The target is a nitroreductase from a Saprospiraceae bacterium: MHPVSEIIRKRRAVFEGAFTGGEIPQAILNEILENANWAPTHKLTEPWRFILYSGEARQELSEIVGGAFKKFTPEDAFSEIKWRKIAQKPLQASATIVLLMQRDPKASLPEWEEEAAVACAIQNMWLTCAAYHIGAYWSSPGFLVNHGRELFDLPEGQSLLGLLYMGTVADDYWPTGERGDWQDKVVFRR

The starting design is a 66-residue minibinder: MIKQKDLSEADQKRIAKIAYRVARESPAPGDDDRDELREQIAKAVSEAFGTDDFDFDAINLYGSVQ

The site centred on two target loops, R11 to F15 and D172 to G180, with the helical lysines K82, K85 and K89 to one side. In the starting model, the binder's first helix lay along the second of those loops, and its C-terminal tail reached the first. All structures and binding changes here were computed, and none was measured. Each step was compared with the parent, meaning the best design up to that point.

## Step 1: Y20R

Here's what Y20R did to this binder: it lowered predicted affinity. In the first helix, Y20 had packed against target E178 and R179 and hydrogen-bonded to the backbone of G180. The variant could not be placed with confidence, so arginine's contacts were unknown. Losing the flat ring and putting a positive charge beside target R179 may both have hurt. The parent stayed.

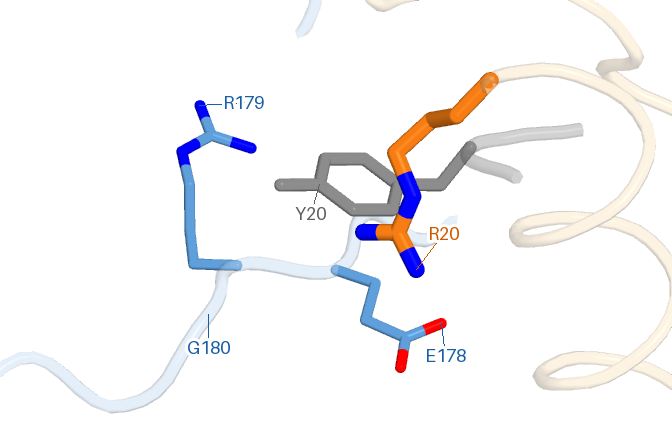
Y20R beside target E178, R179 and G180, with the old side chain in gray, the new one in orange and target residues in blue. In every panel, a dashed line is a polar contact in that particular model; the text goes by what most predictions agree on, which may be fewer bonds.

## Step 2: Q66R

With Q66R, binding was expected to stay about level with the parent. The binder's terminal residue traded backbone hydrogen bonds to target R11 and R12 for packing and a backbone bond at A13. Other tail contacts shuffled too, with Y62 replacing N60 against target F15. The gains and losses apparently cancelled, and the change was not kept.

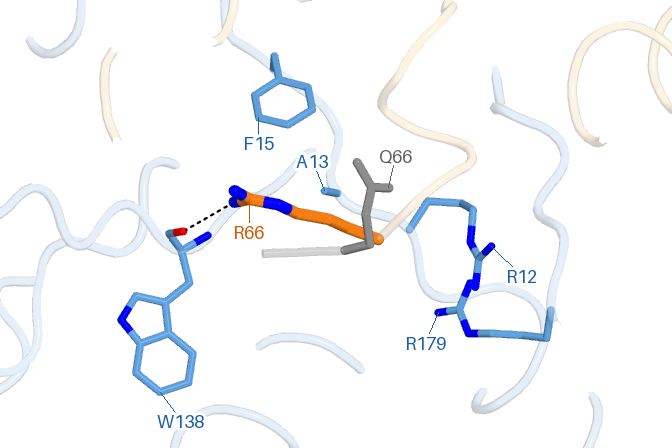
Q66R with target R12, A13, F15, W138 and R179.

## Step 3: I59R

The predicted outcome for I59R was a loss. Binder I59, in the tail loop, had no lasting contact with the target, and the variant's placement was uncertain, so contacts did not explain the result. The isoleucine may have supported the binder's own shape, and it stayed.

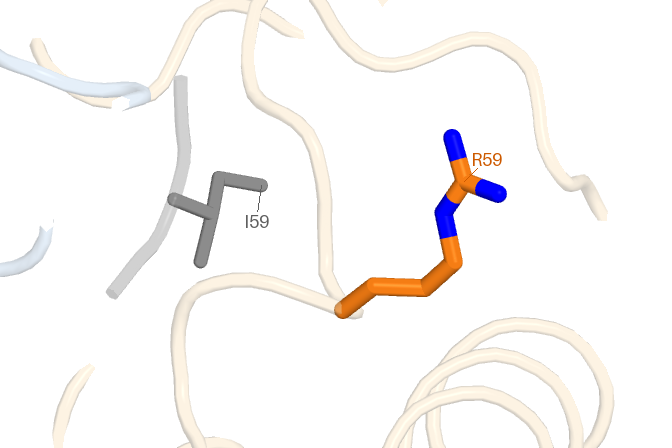
I59R, with the variant laid onto the parent's pose and no target residue near enough to draw.

## Step 4: A16H

Under A16H, the modelled interaction was disfavoured. A16, on the binder's first helix, had only grazed target T176, G177 and E178. No reliable pose emerged with histidine, whose rigid ring may have fitted poorly so close to that loop. The change was dropped.

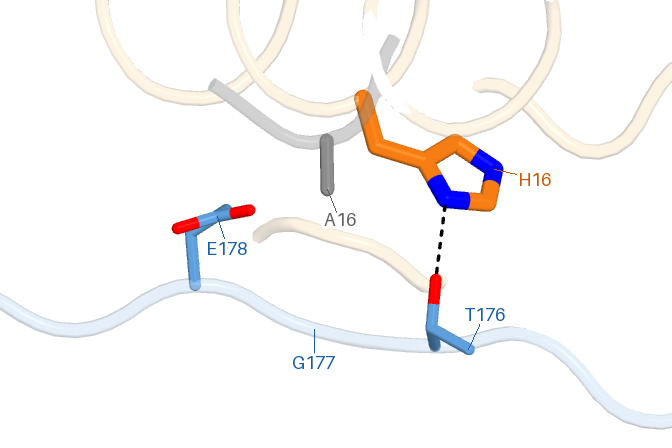
A16H next to target T176, G177 and E178.

## Step 5: D31P and A58R

With D31P and A58R together, the binder's predicted hold loosened. Both were loop positions: D31 had no steady partner, and A58 just brushed target Y173. The variant's pose was unresolved. Proline restricts the backbone, and the pair made the binder more positive against a site rich in lysine and arginine, but neither change could be singled out. Both were discarded.

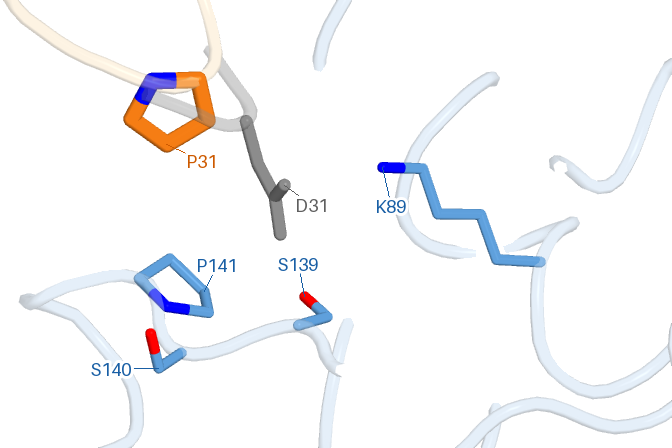
D31P near target K89, S139, S140 and P141.

## Step 6: K17N and R34K

Pairing K17N with R34K lowered predicted affinity. Binder K17 had packed against target E178, while R34, on the second helix, sat near the like charge of target K89. Again the model settled on no trustworthy pose. Asparagine gave up lysine's reach and charge, and lysine at 34 kept any repulsion while offering fewer ways to hydrogen-bond. Either could have mattered, and neither was kept.

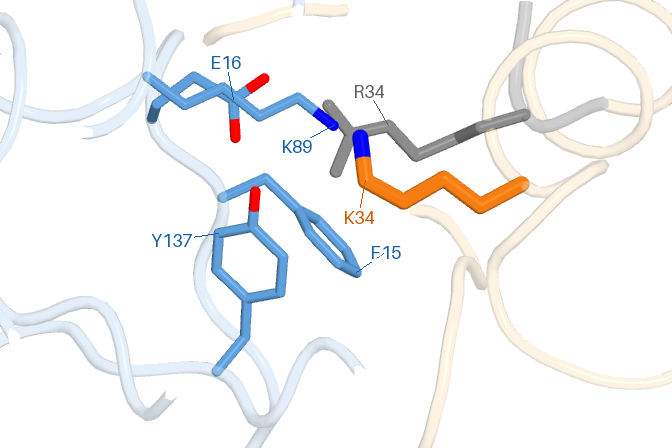
R34K among target F15, E16, K89 and Y137.

## Step 7: Q4L and A16N

With Q4L and A16N, binding was expected to increase over the parent. Near the binder's N-terminus, Q4 had packed on target Y173, and leucine extended that to P175, a natural fit of a greasy side chain against rings. N16 turned alanine's glancing touch into a hydrogen bond with target T176 and packing on G177. Smaller and more flexible than histidine, its amide seemed to suit this spot. The credit could not be divided, and both changes entered the new parent.

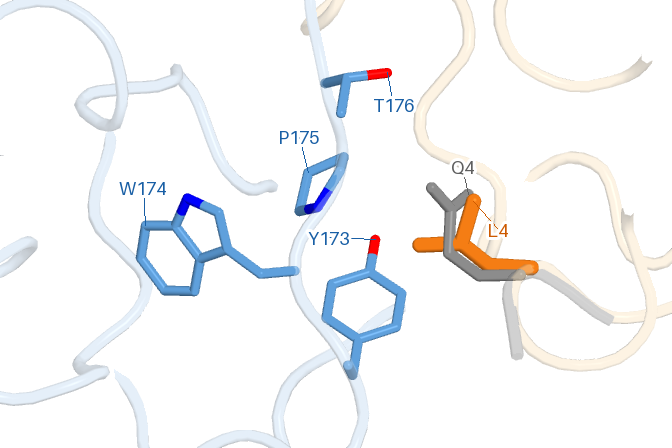
Q4L beside target Y173, W174, P175 and T176.

## Step 8: R38Q

For R38Q, the computed outcome was a gain. Neither side chain at this second-helix position held a steady target contact in this comparison, though binder Q66 began packing on target A13. Contacts explained little here. Shedding a positive charge may have eased the approach to a basic surface. The change was carried forward.

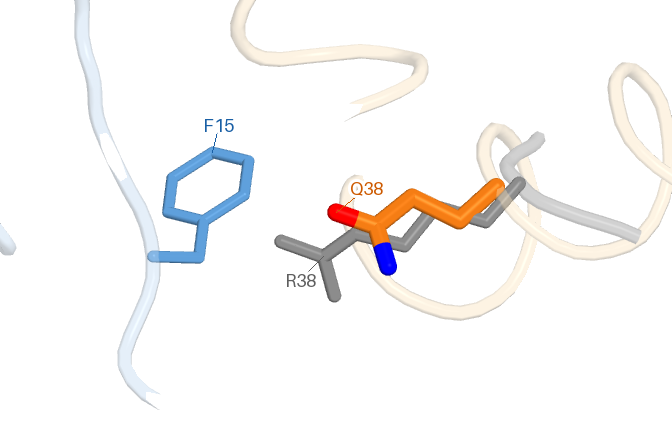
R38Q near target F15.

## Step 9: Q66I

Under Q66I, the predicted interaction was favoured. In the parent, binder Q66 packed on target A13 and used its backbone to hydrogen-bond with R11 and R179. Isoleucine kept the A13 and R11 contacts and lost the R179 bond. Its compact, nonpolar side chain may have suited A13 better than glutamine or arginine, though no new contact showed this. I66 joined the parent.

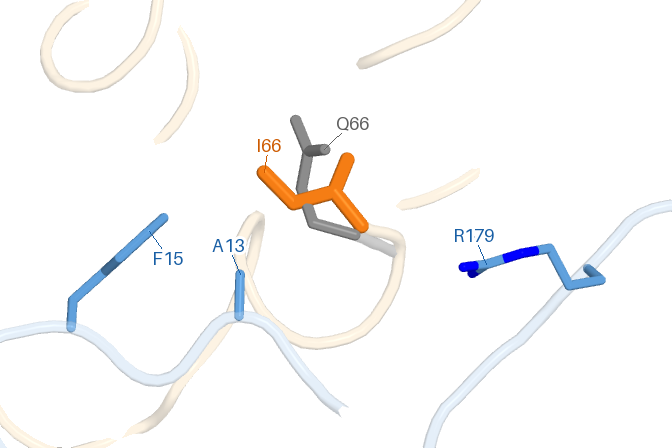
Q66I with target A13, F15 and R179.

## Step 10: D33G and A58D

With D33G and A58D, the modelled hold tightened. Binder position 33, in the second helix, had no steady target contact before or after, and D58 kept alanine's backbone hydrogen bond to target Y173. Farther along the tail, S64 switched its bonds from target T176 and E178 to R12. The benefit may have been indirect, through the tail's seating, and could not be assigned to either change. Both were kept.

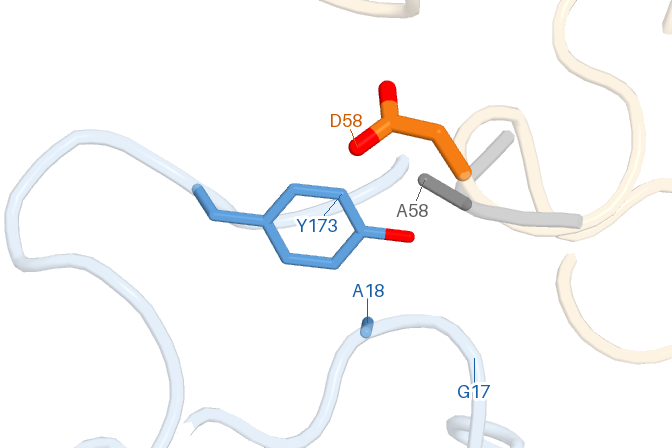
A58D near target G17, A18 and Y173.

## Step 11: N16A and Q38F

Together, N16A and Q38F sharply lowered predicted affinity. Binder N16 had hydrogen-bonded to both the side chain and backbone of target T176, where alanine could only pack. Q38 by now rested on target F15, but phenylalanine made no steady contact, despite the chance to pair rings. Binder R34 also lost its bond to target Y137, and D35 its salt bridge to K85. With both helices affected, the blame could not be split. The parent stood.

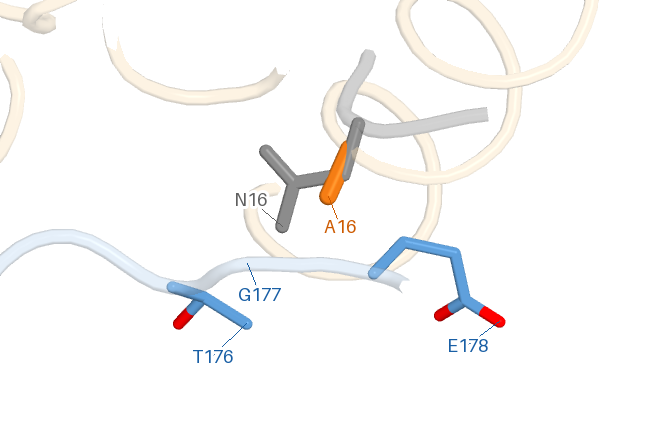
N16A beside target T176, G177 and E178.

## Step 12: Q12H and I66L

With Q12H and I66L, binding was expected to fall far below the parent's. Locally, little looked amiss. In the first helix, H12 kept glutamine's hydrogen bond to target T176 and added packing on P175 and T176, while L66 kept isoleucine's contacts and added a backbone bond to target R12. The second helix, however, lost its contacts with target F15, Y137 and K85, with binder D35 pairing with K82 instead. That distant rearrangement may have outweighed the local gains. Neither change was retained.

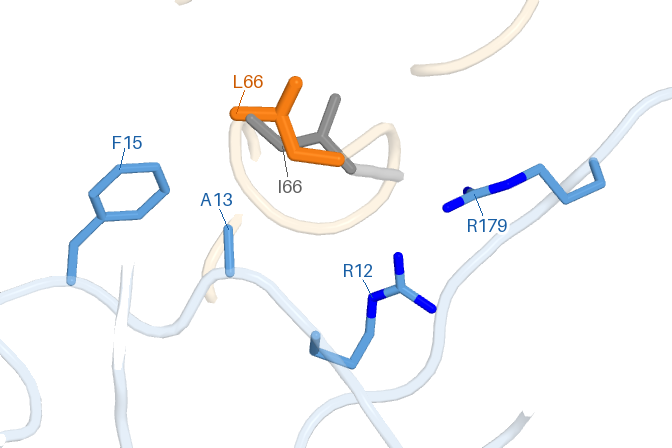
I66L with target R12, A13, F15 and R179.

## Step 13: N60V and G63F

The computed outcome for N60V with G63F was a large loss. In the binder's tail, N60 had hydrogen-bonded to the backbone of target A13 and F15 and packed on P175, and valine did none of this. G63 had bonded backbone to backbone with target A13, whereas phenylalanine only skimmed P175 and T176. The pose shifted, pulling binder L4 and Q12 off their partners. The tail probably needed the amide, glycine's small size, or both, and the pair was rejected.

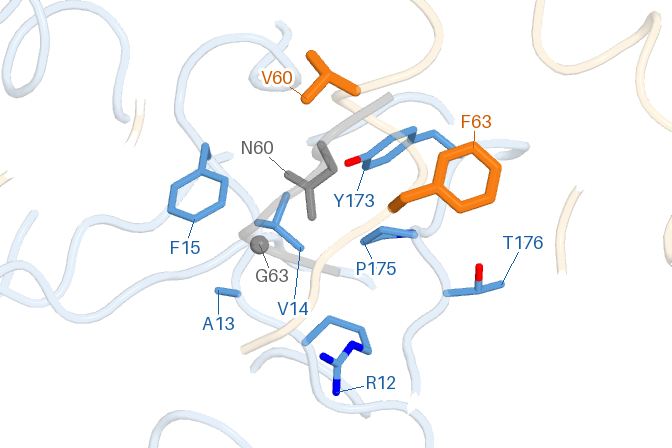
N60V and G63F among target R12, A13, V14, F15, Y173, P175 and T176.

## Step 14: D31V

Under D31V, the modelled interaction was strongly disfavoured. In this parent, the binder's loop residue D31 hydrogen-bonded to the backbone of target G142. Valine's side chain cannot accept such a bond, and it found no other steady contact. Losing that anchor, and perhaps the negative charge, was the likely cost, so D31 stayed.

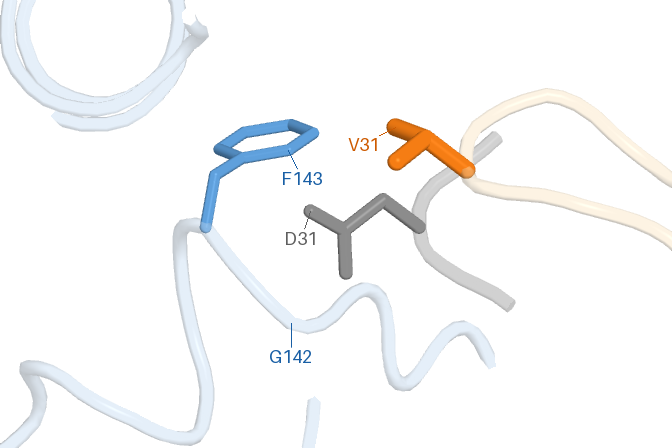
D31V next to target G142 and F143.

## Step 15: D35A

With D35A, the predicted hold loosened greatly. D35, on the binder's second helix, had formed a salt bridge with target K85, which alanine could not replace. Binder Q38 also left target F15, and G63 lost its bond to A13, suggesting that the charge pair helped position much of the interface. D35 was retained.

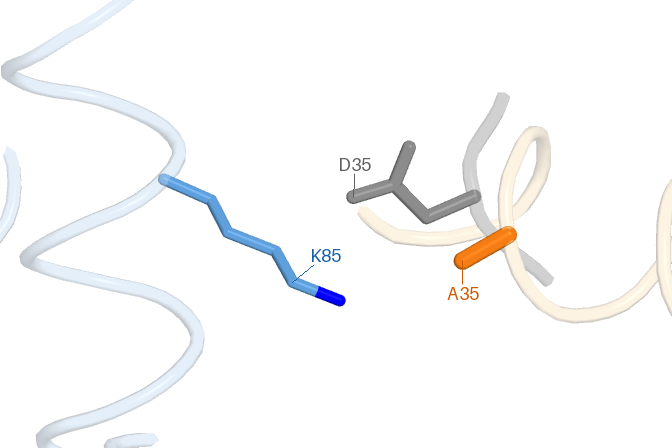
D35A opposite target K85.

## What this target wants

The best design came from step 10 and carried Q4L, A16N, D33G, R38Q, A58D and Q66I. It had a confidently modelled interface and was predicted to bind far better than the start.

Its sequence: MIKLKDLSEADQKRINKIAYRVARESPAPGDDGRDELQEQIAKAVSEAFGTDDFDFDDINLYGSVI

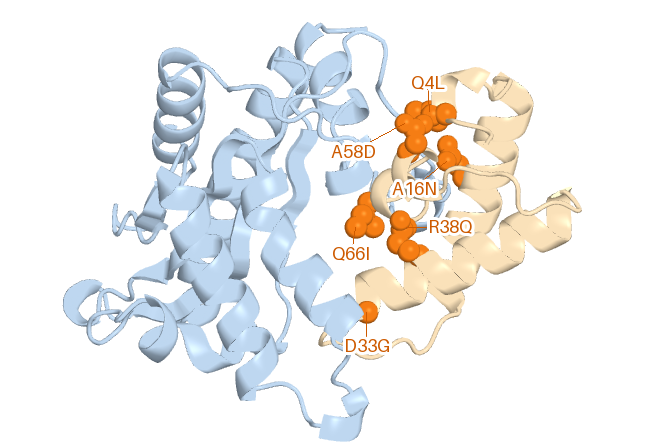
The final complex, with the target in pale blue, the binder in pale orange and side chains that differ from the start as orange spheres.

Along the target's Y173 to G180 loop, the predictions favour nonpolar packing at binder position 4, amides at 12 and 16 to bond with T176, and tyrosine at 20 against E178 to G180. The evidence for 4, 12 and 16 came largely from paired changes.

The clearest preferences were for aspartate at binder positions 31 and 35, facing target G142 and K85. Nearby, the best model used R34 to reach target E16 and Y137, and a neutral, polar Q38 against F15. Its tail gripped the target's R11 to F15 loop largely through backbone hydrogen bonds, with asparagine at 60, glycine at 63 and isoleucine at 66.

The predictions argue against removing those aspartates, placing arginine at 20 or 59, or putting histidine at 16. Phenylalanine at 38 or 63 also fared badly, though only tested in pairs. Above all, they favour keeping both helices and the tail seated together, since an extra local contact counted for little when anchors elsewhere slipped.